Scientist: The target is a RelE/ParE family toxin from Alphaproteobacteria, or possibly one domain of it: MTRALKFRPAARRNVKRLAVFLGEAPESIADALIRKLENETDRLRRTPFIGRPLRDTPLREWITRYGRSAYVIRYTVSDKAVTIVRLWHGKENRPR

The starting binder is a nanobody: QVQLVESGGGLVQAGGSLRLSCAASGRNLYNYSMGWFRQAPGKEREFVAAINSRDGSTYYADSVKGRFTISRDNAKNTVYLQMNSLKPEDTAVYYCAAMLLSSTTFGEDYFDYWGQGTQVTVSS

Where does it sit?

Colleague: Mainly on the target's helices, from Arg12 to Arg45, and the strand from Ala4 to Phe7. Numbering is sequential along each chain, without an antibody scheme. All structures and binding effects here are computed, not measured. Each trial mutates the template, meaning the best binder so far.

Scientist: Take Met99 to Asp with Tyr110 to Trp, in CDR3. Met99 grazes target Arg12, and Tyr110 rests against it.

Colleague: The pair is a far poorer predicted binder, with no reliable placement on the target. The new charge or the larger ring might be responsible.

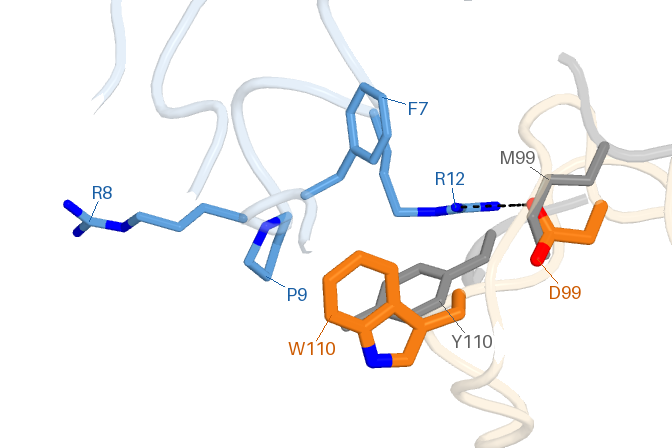
Tyr110 to Trp and Met99 to Asp near target Phe7, Arg8, Pro9 and Arg12, with old side chains gray, new ones orange and target residues blue. These views use one predicted model apiece and draw its polar contacts as dashes; the text follows the consensus of the predictions, so the two can differ.

Scientist: What about Gly26 to Tyr? This CDR1 glycine just brushes target Glu27.

Colleague: The modelled interaction is about the same. The ring lies against Glu27 while binder Asn31 loses contact with target Ile34, perhaps an even trade.

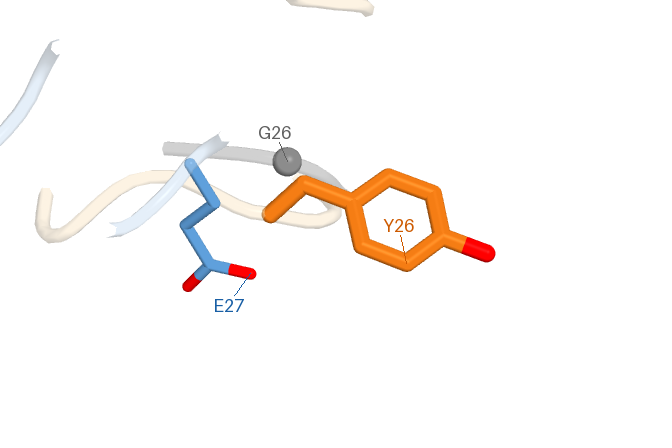
Gly26 to Tyr beside target Glu27.

Scientist: And Asp109 to Asn, where the CDR3 backbone hydrogen-bonds to target Lys16?

Colleague: Predicted binding holds steady. That bond survives, though binder Leu101 loses its backbone bond to target Glu38. The charge at 109 seems dispensable here.

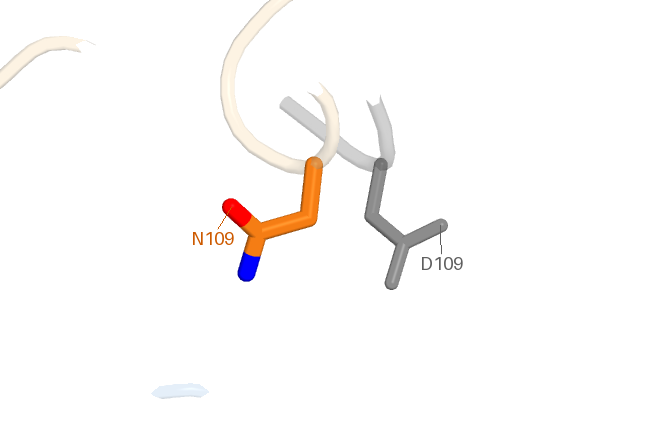
Asp109 to Asn, with no target residue near enough to draw.

Scientist: Suppose that same residue is lengthened, Asp109 to Glu?

Colleague: The modelled interface hardly changes in quality. Glu only skims target Arg12 and Lys16, and binder Gln1 loses its bond to target Gly23. Neither bond seems essential.

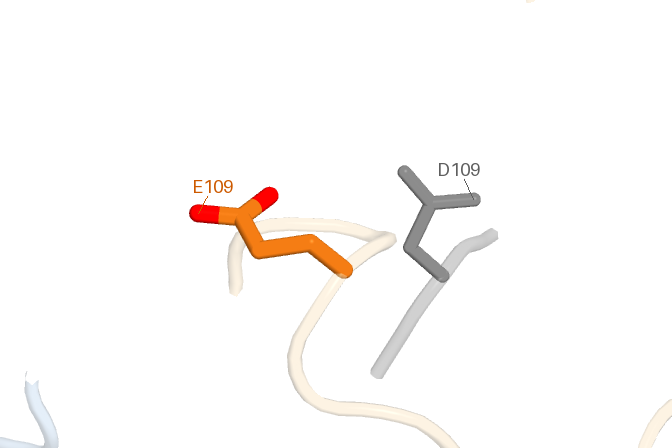
Asp109 to Glu, with no target residue within drawing range.

Scientist: Next come Ser102 to Gly, Phe111 to Leu and Tyr113 to Arg, in CDR3. Ser102 hydrogen-bonds to target Glu38, Phe111's backbone to target Lys16, and Tyr113 touches and bonds to target Ala19.

Colleague: The modelled interface deteriorates sharply, leaving no dependable pose. Losing the serine and tyrosine hydroxyls could matter, but no single mutation can be blamed.

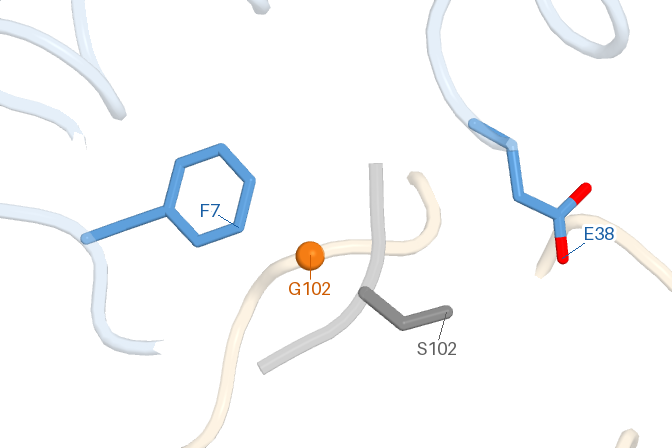
Ser102 to Gly near target Phe7 and Glu38.

Scientist: How does Tyr30 to Ile fare? The CDR1 tyrosine hydrogen-bonds to target Arg35.

Colleague: It is computed to be neutral. Ile makes no lasting contact, while binder Thr105 settles against target Lys6. The Arg35 bond appears optional.

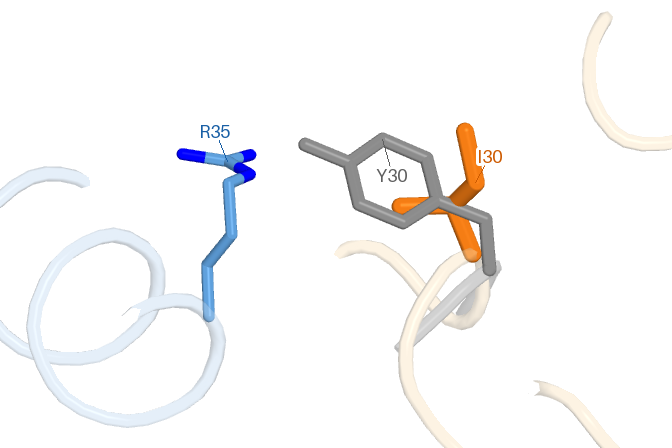
Tyr30 to Ile beside target Arg35.

Scientist: Then Thr105 to Asp, at a CDR3 position with no steady contact in the template?

Colleague: The modelled interaction gets stronger, and this becomes the template. Asp only brushes target Lys6, so direct contacts explain little. A negative charge may suit the area around target Lys6 and Arg12.

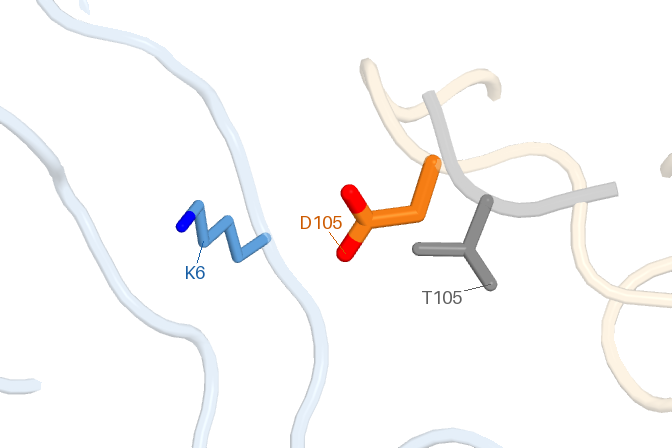
Thr105 to Asp near target Lys6.

Scientist: Nearby Ser103 sits against target Phe7. What does Ser103 to Met do?

Colleague: It is computed to be strongly unfavorable, and no convincing complex forms. There is probably too little room for a long side chain.

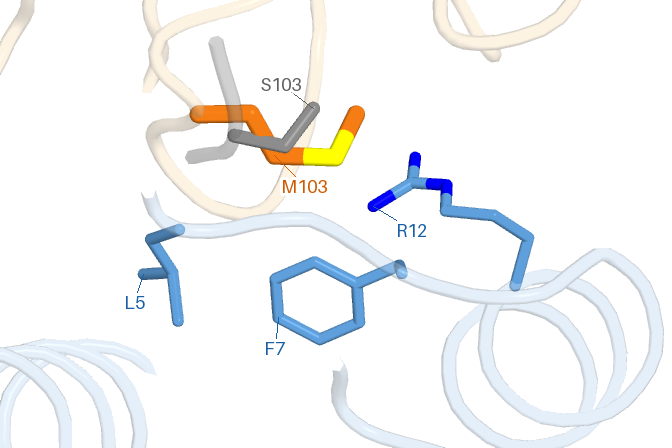
Ser103 to Met among target Leu5, Phe7 and Arg12.

Scientist: In CDR1, Asn31 now hydrogen-bonds to target Asp31. What about Asn31 to Leu?

Colleague: Predicted binding stays level. Leu nestles against target Asp31, Ile34 and Arg35, but the binder loses contacts elsewhere, including Tyr32's with Ile34, which may cancel any gain.

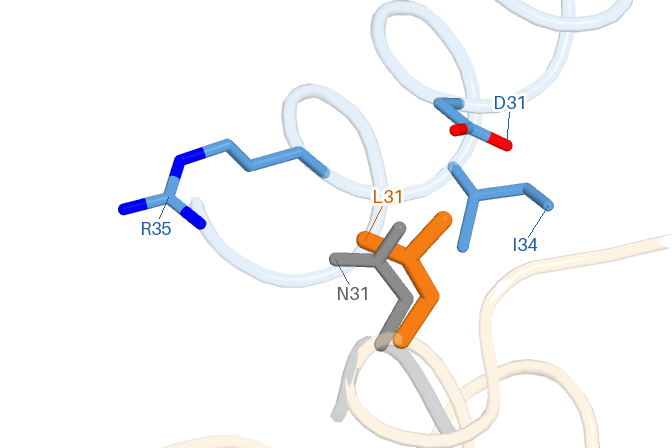
Asn31 to Leu beside target Asp31, Ile34 and Arg35.

Scientist: Consider Leu100 to Lys. This CDR3 leucine touches target Val15, Leu18, Ala19, Leu22 and Ile34, and its backbone bonds to target Arg12.

Colleague: That is a much poorer predicted binder, without a trustworthy pose. Burying a charge in this hydrophobic patch is likely costly.

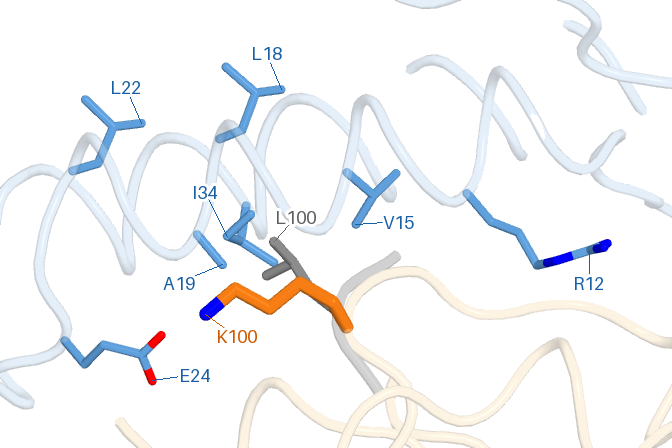
Leu100 to Lys amid target Val15, Leu18, Ala19, Leu22 and Ile34.

Scientist: Back at the asparagine bonded to target Asp31, what of Asn31 to Tyr?

Colleague: The modelled interaction is essentially unchanged. Tyr leans on target Ile34 and Arg35, while binder Tyr110 loses a bond to target Phe7's backbone. Position 31 seems tolerant.

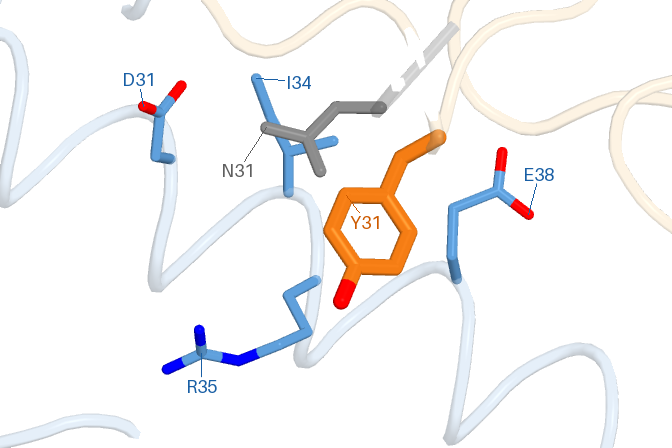
Asn31 to Tyr near target Asp31, Ile34, Arg35 and Glu38.

Scientist: And Ser103 to Gly, removing the side chain that meets target Phe7?

Colleague: The modelled interaction gets weaker. Gly scarcely reaches target Leu5 and Phe7. CDR1 gains contacts, but binder Ser102 loses a bond to target Glu38, and binder Leu100 leaves target Leu22. Serine probably fills a small space and steadies the loop.

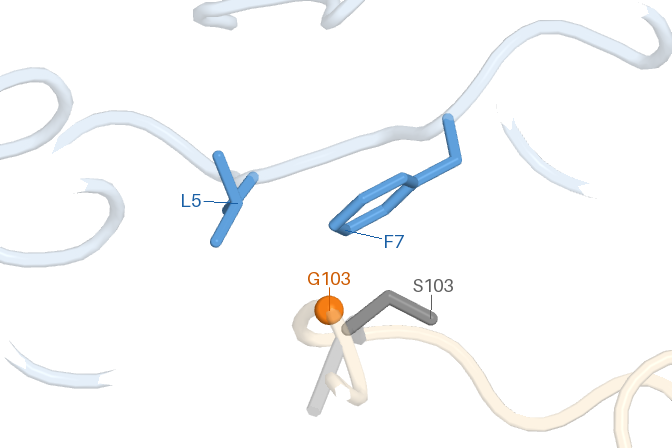
Ser103 to Gly beside target Leu5 and Phe7.

Scientist: Now Asn31 to Val, Thr104 to Glu and Tyr110 to Arg. Asn31 bonds to target Asp31. Thr104 touches target Ala4 and bonds to target Leu5's backbone. Tyr110 touches and bonds to target Phe7 and Arg12.

Colleague: The modelled interface improves, and all three enter the template. Val meets Ile34 and Arg35, Glu keeps the Leu5 bonds, and Arg lies against Phe7 and Arg12 without the tyrosine's bonds. Binder Ser53 gains a bond to target Glu38, while binder Leu100 and Leu101 lose theirs to Arg12. Hydrophobic contact at 31 or added acidity near target Lys6 may help, but neither is isolated.

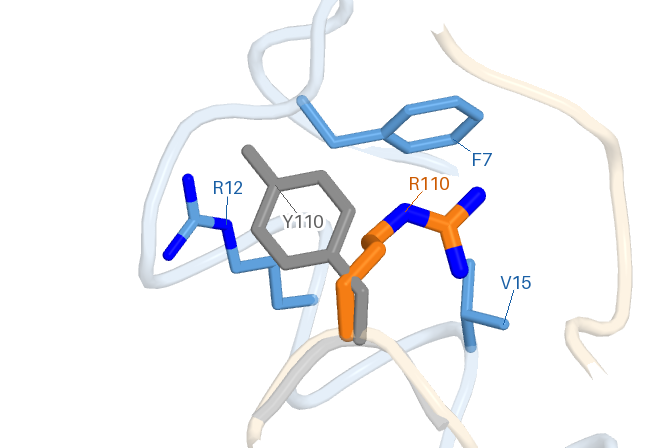
Tyr110 to Arg near target Phe7, Arg12 and Val15.

Scientist: What of Glu104 to Thr, Asp105 to Val and Arg110 to Tyr? Glu104 bonds to target Leu5, Asp105 now forms a salt bridge with target Arg12, and Arg110 touches that arginine and target Phe7.

Colleague: Together they are computed to be unfavorable. Thr keeps the Leu5 bonds and Tyr recovers its own, but Val trades the salt bridge for contact with target Lys6. Removing both acids beside a basic surface is a plausible cause, although CDR1 loses bonds too.

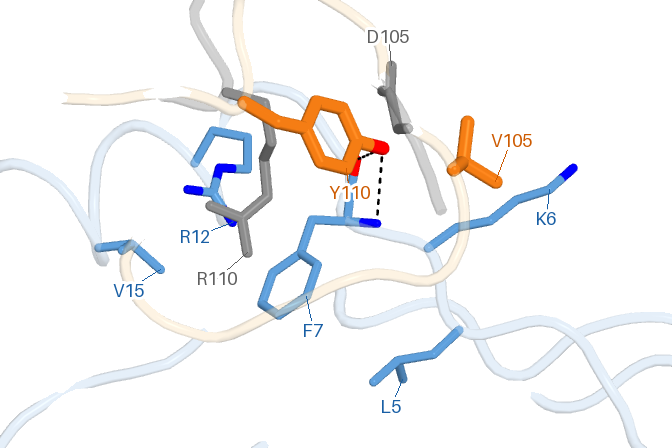
Arg110 to Tyr and Asp105 to Val near target Leu5, Lys6, Phe7, Arg12 and Val15.

Scientist: Take Tyr30 to Ser with Leu100 to Val. Tyr30 bonds to target Arg35, and Leu100 covers the hydrophobic patch around target Val15.

Colleague: This is a better predicted binder, and both are carried forward. Ser keeps the Arg35 bond, while Val touches just Val15 and target Ala19. The contacts don't explain the gain or assign credit, though Val, unlike Lys, keeps the patch nonpolar.

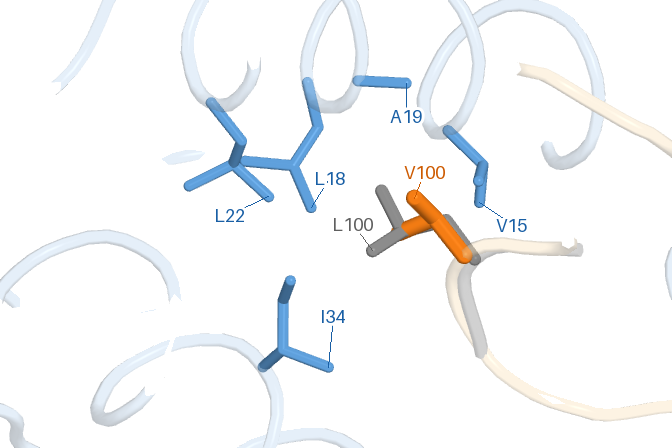
Leu100 to Val among target Val15, Leu18, Ala19, Leu22 and Ile34.

Scientist: Phe111 now only grazes target Lys16. What about Phe111 to Trp?

Colleague: It is computed to make little difference. Trp bonds to Lys16 through its backbone, so the larger ring apparently adds little.

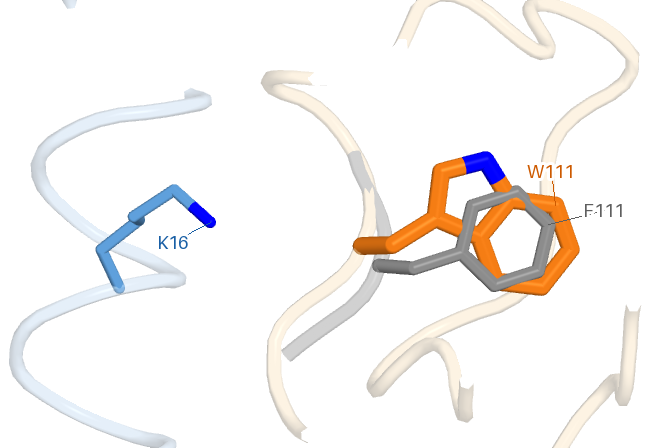
Phe111 to Trp beside target Lys16.

Scientist: And Arg27 to Ser with Leu101 to Ala? CDR1's Arg27 bonds to the target backbone at Leu22, Gly23 and Ala25. Leu101 presses against target Phe7, Leu37 and Glu38.

Colleague: The modelled interaction gets far weaker, with no credible binding pose. Ala would leave a hydrophobic gap and Ser lacks arginine's reach, so either could be responsible.

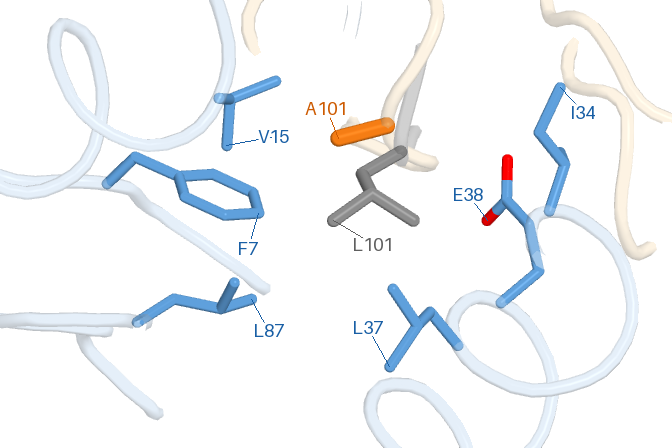
Leu101 to Ala, overlaid on the template's pose, near target Phe7, Val15, Ile34, Leu37, Glu38 and Leu87.

Scientist: What about Asn52 to Leu, in CDR2, where the asparagine has no lasting target contact?

Colleague: The modelled interface improves, so the mutation stays. Leu makes no steady contact either, but binder Arg54 gains a backbone bond to target Glu38 and contact with target Arg45, and binder Val31 reaches target Asp31. The effect is probably indirect, through loop positioning.

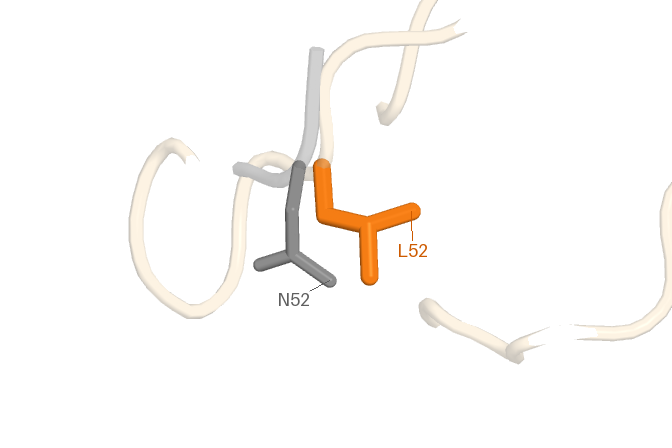
Asn52 to Leu, with no target residue close enough to show.

Scientist: Which design comes out best overall?

Colleague: That last one, a far better predicted binder than the start, with a confidently modelled interface. It carries Tyr30 to Ser, Asn31 to Val, Asn52 to Leu, Leu100 to Val, Thr104 to Glu, Thr105 to Asp and Tyr110 to Arg: QVQLVESGGGLVQAGGSLRLSCAASGRNLSVYSMGWFRQAPGKEREFVAAILSRDGSTYYADSVKGRFTISRDNAKNTVYLQMNSLKPEDTAVYYCAAMVLSSEDFGEDRFDYWGQGTQVTVSS

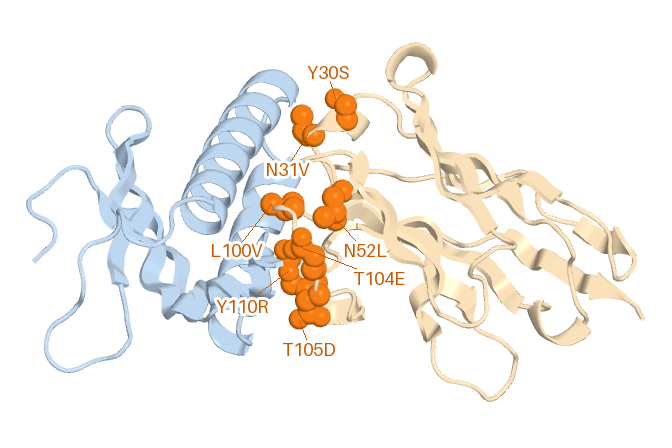
The final complex, with the target pale blue, the binder pale orange and side chains that differ from the start as orange spheres.

Scientist: So what does this target want from a binder?

Colleague: The predictions favor a CDR3 with nonpolar side chains at 100 and 101, covering target Val15, Ala19, Phe7 and Leu37. They favor serine at 102 for target Glu38 and at 103 against Phe7, backbone pairing from 104 to target Leu5, and an acid at 105 near target Arg12. Around that core, the best design keeps Arg27 and Tyr113 bonded to the target backbone, Arg54 paired with target Asp42, and Asp112 with target Lys16. Binder positions 26, 30, 31, 109 and 111 tolerate the single changes tried, and leucine is favored at 52.

The predictions argue against a positive charge at 100, and against either bulk or glycine at 103. Shrinking Arg27, Leu101 or Ser102, replacing Tyr113, or putting Asp at 99 also looks risky, though those mutations appear only in combinations.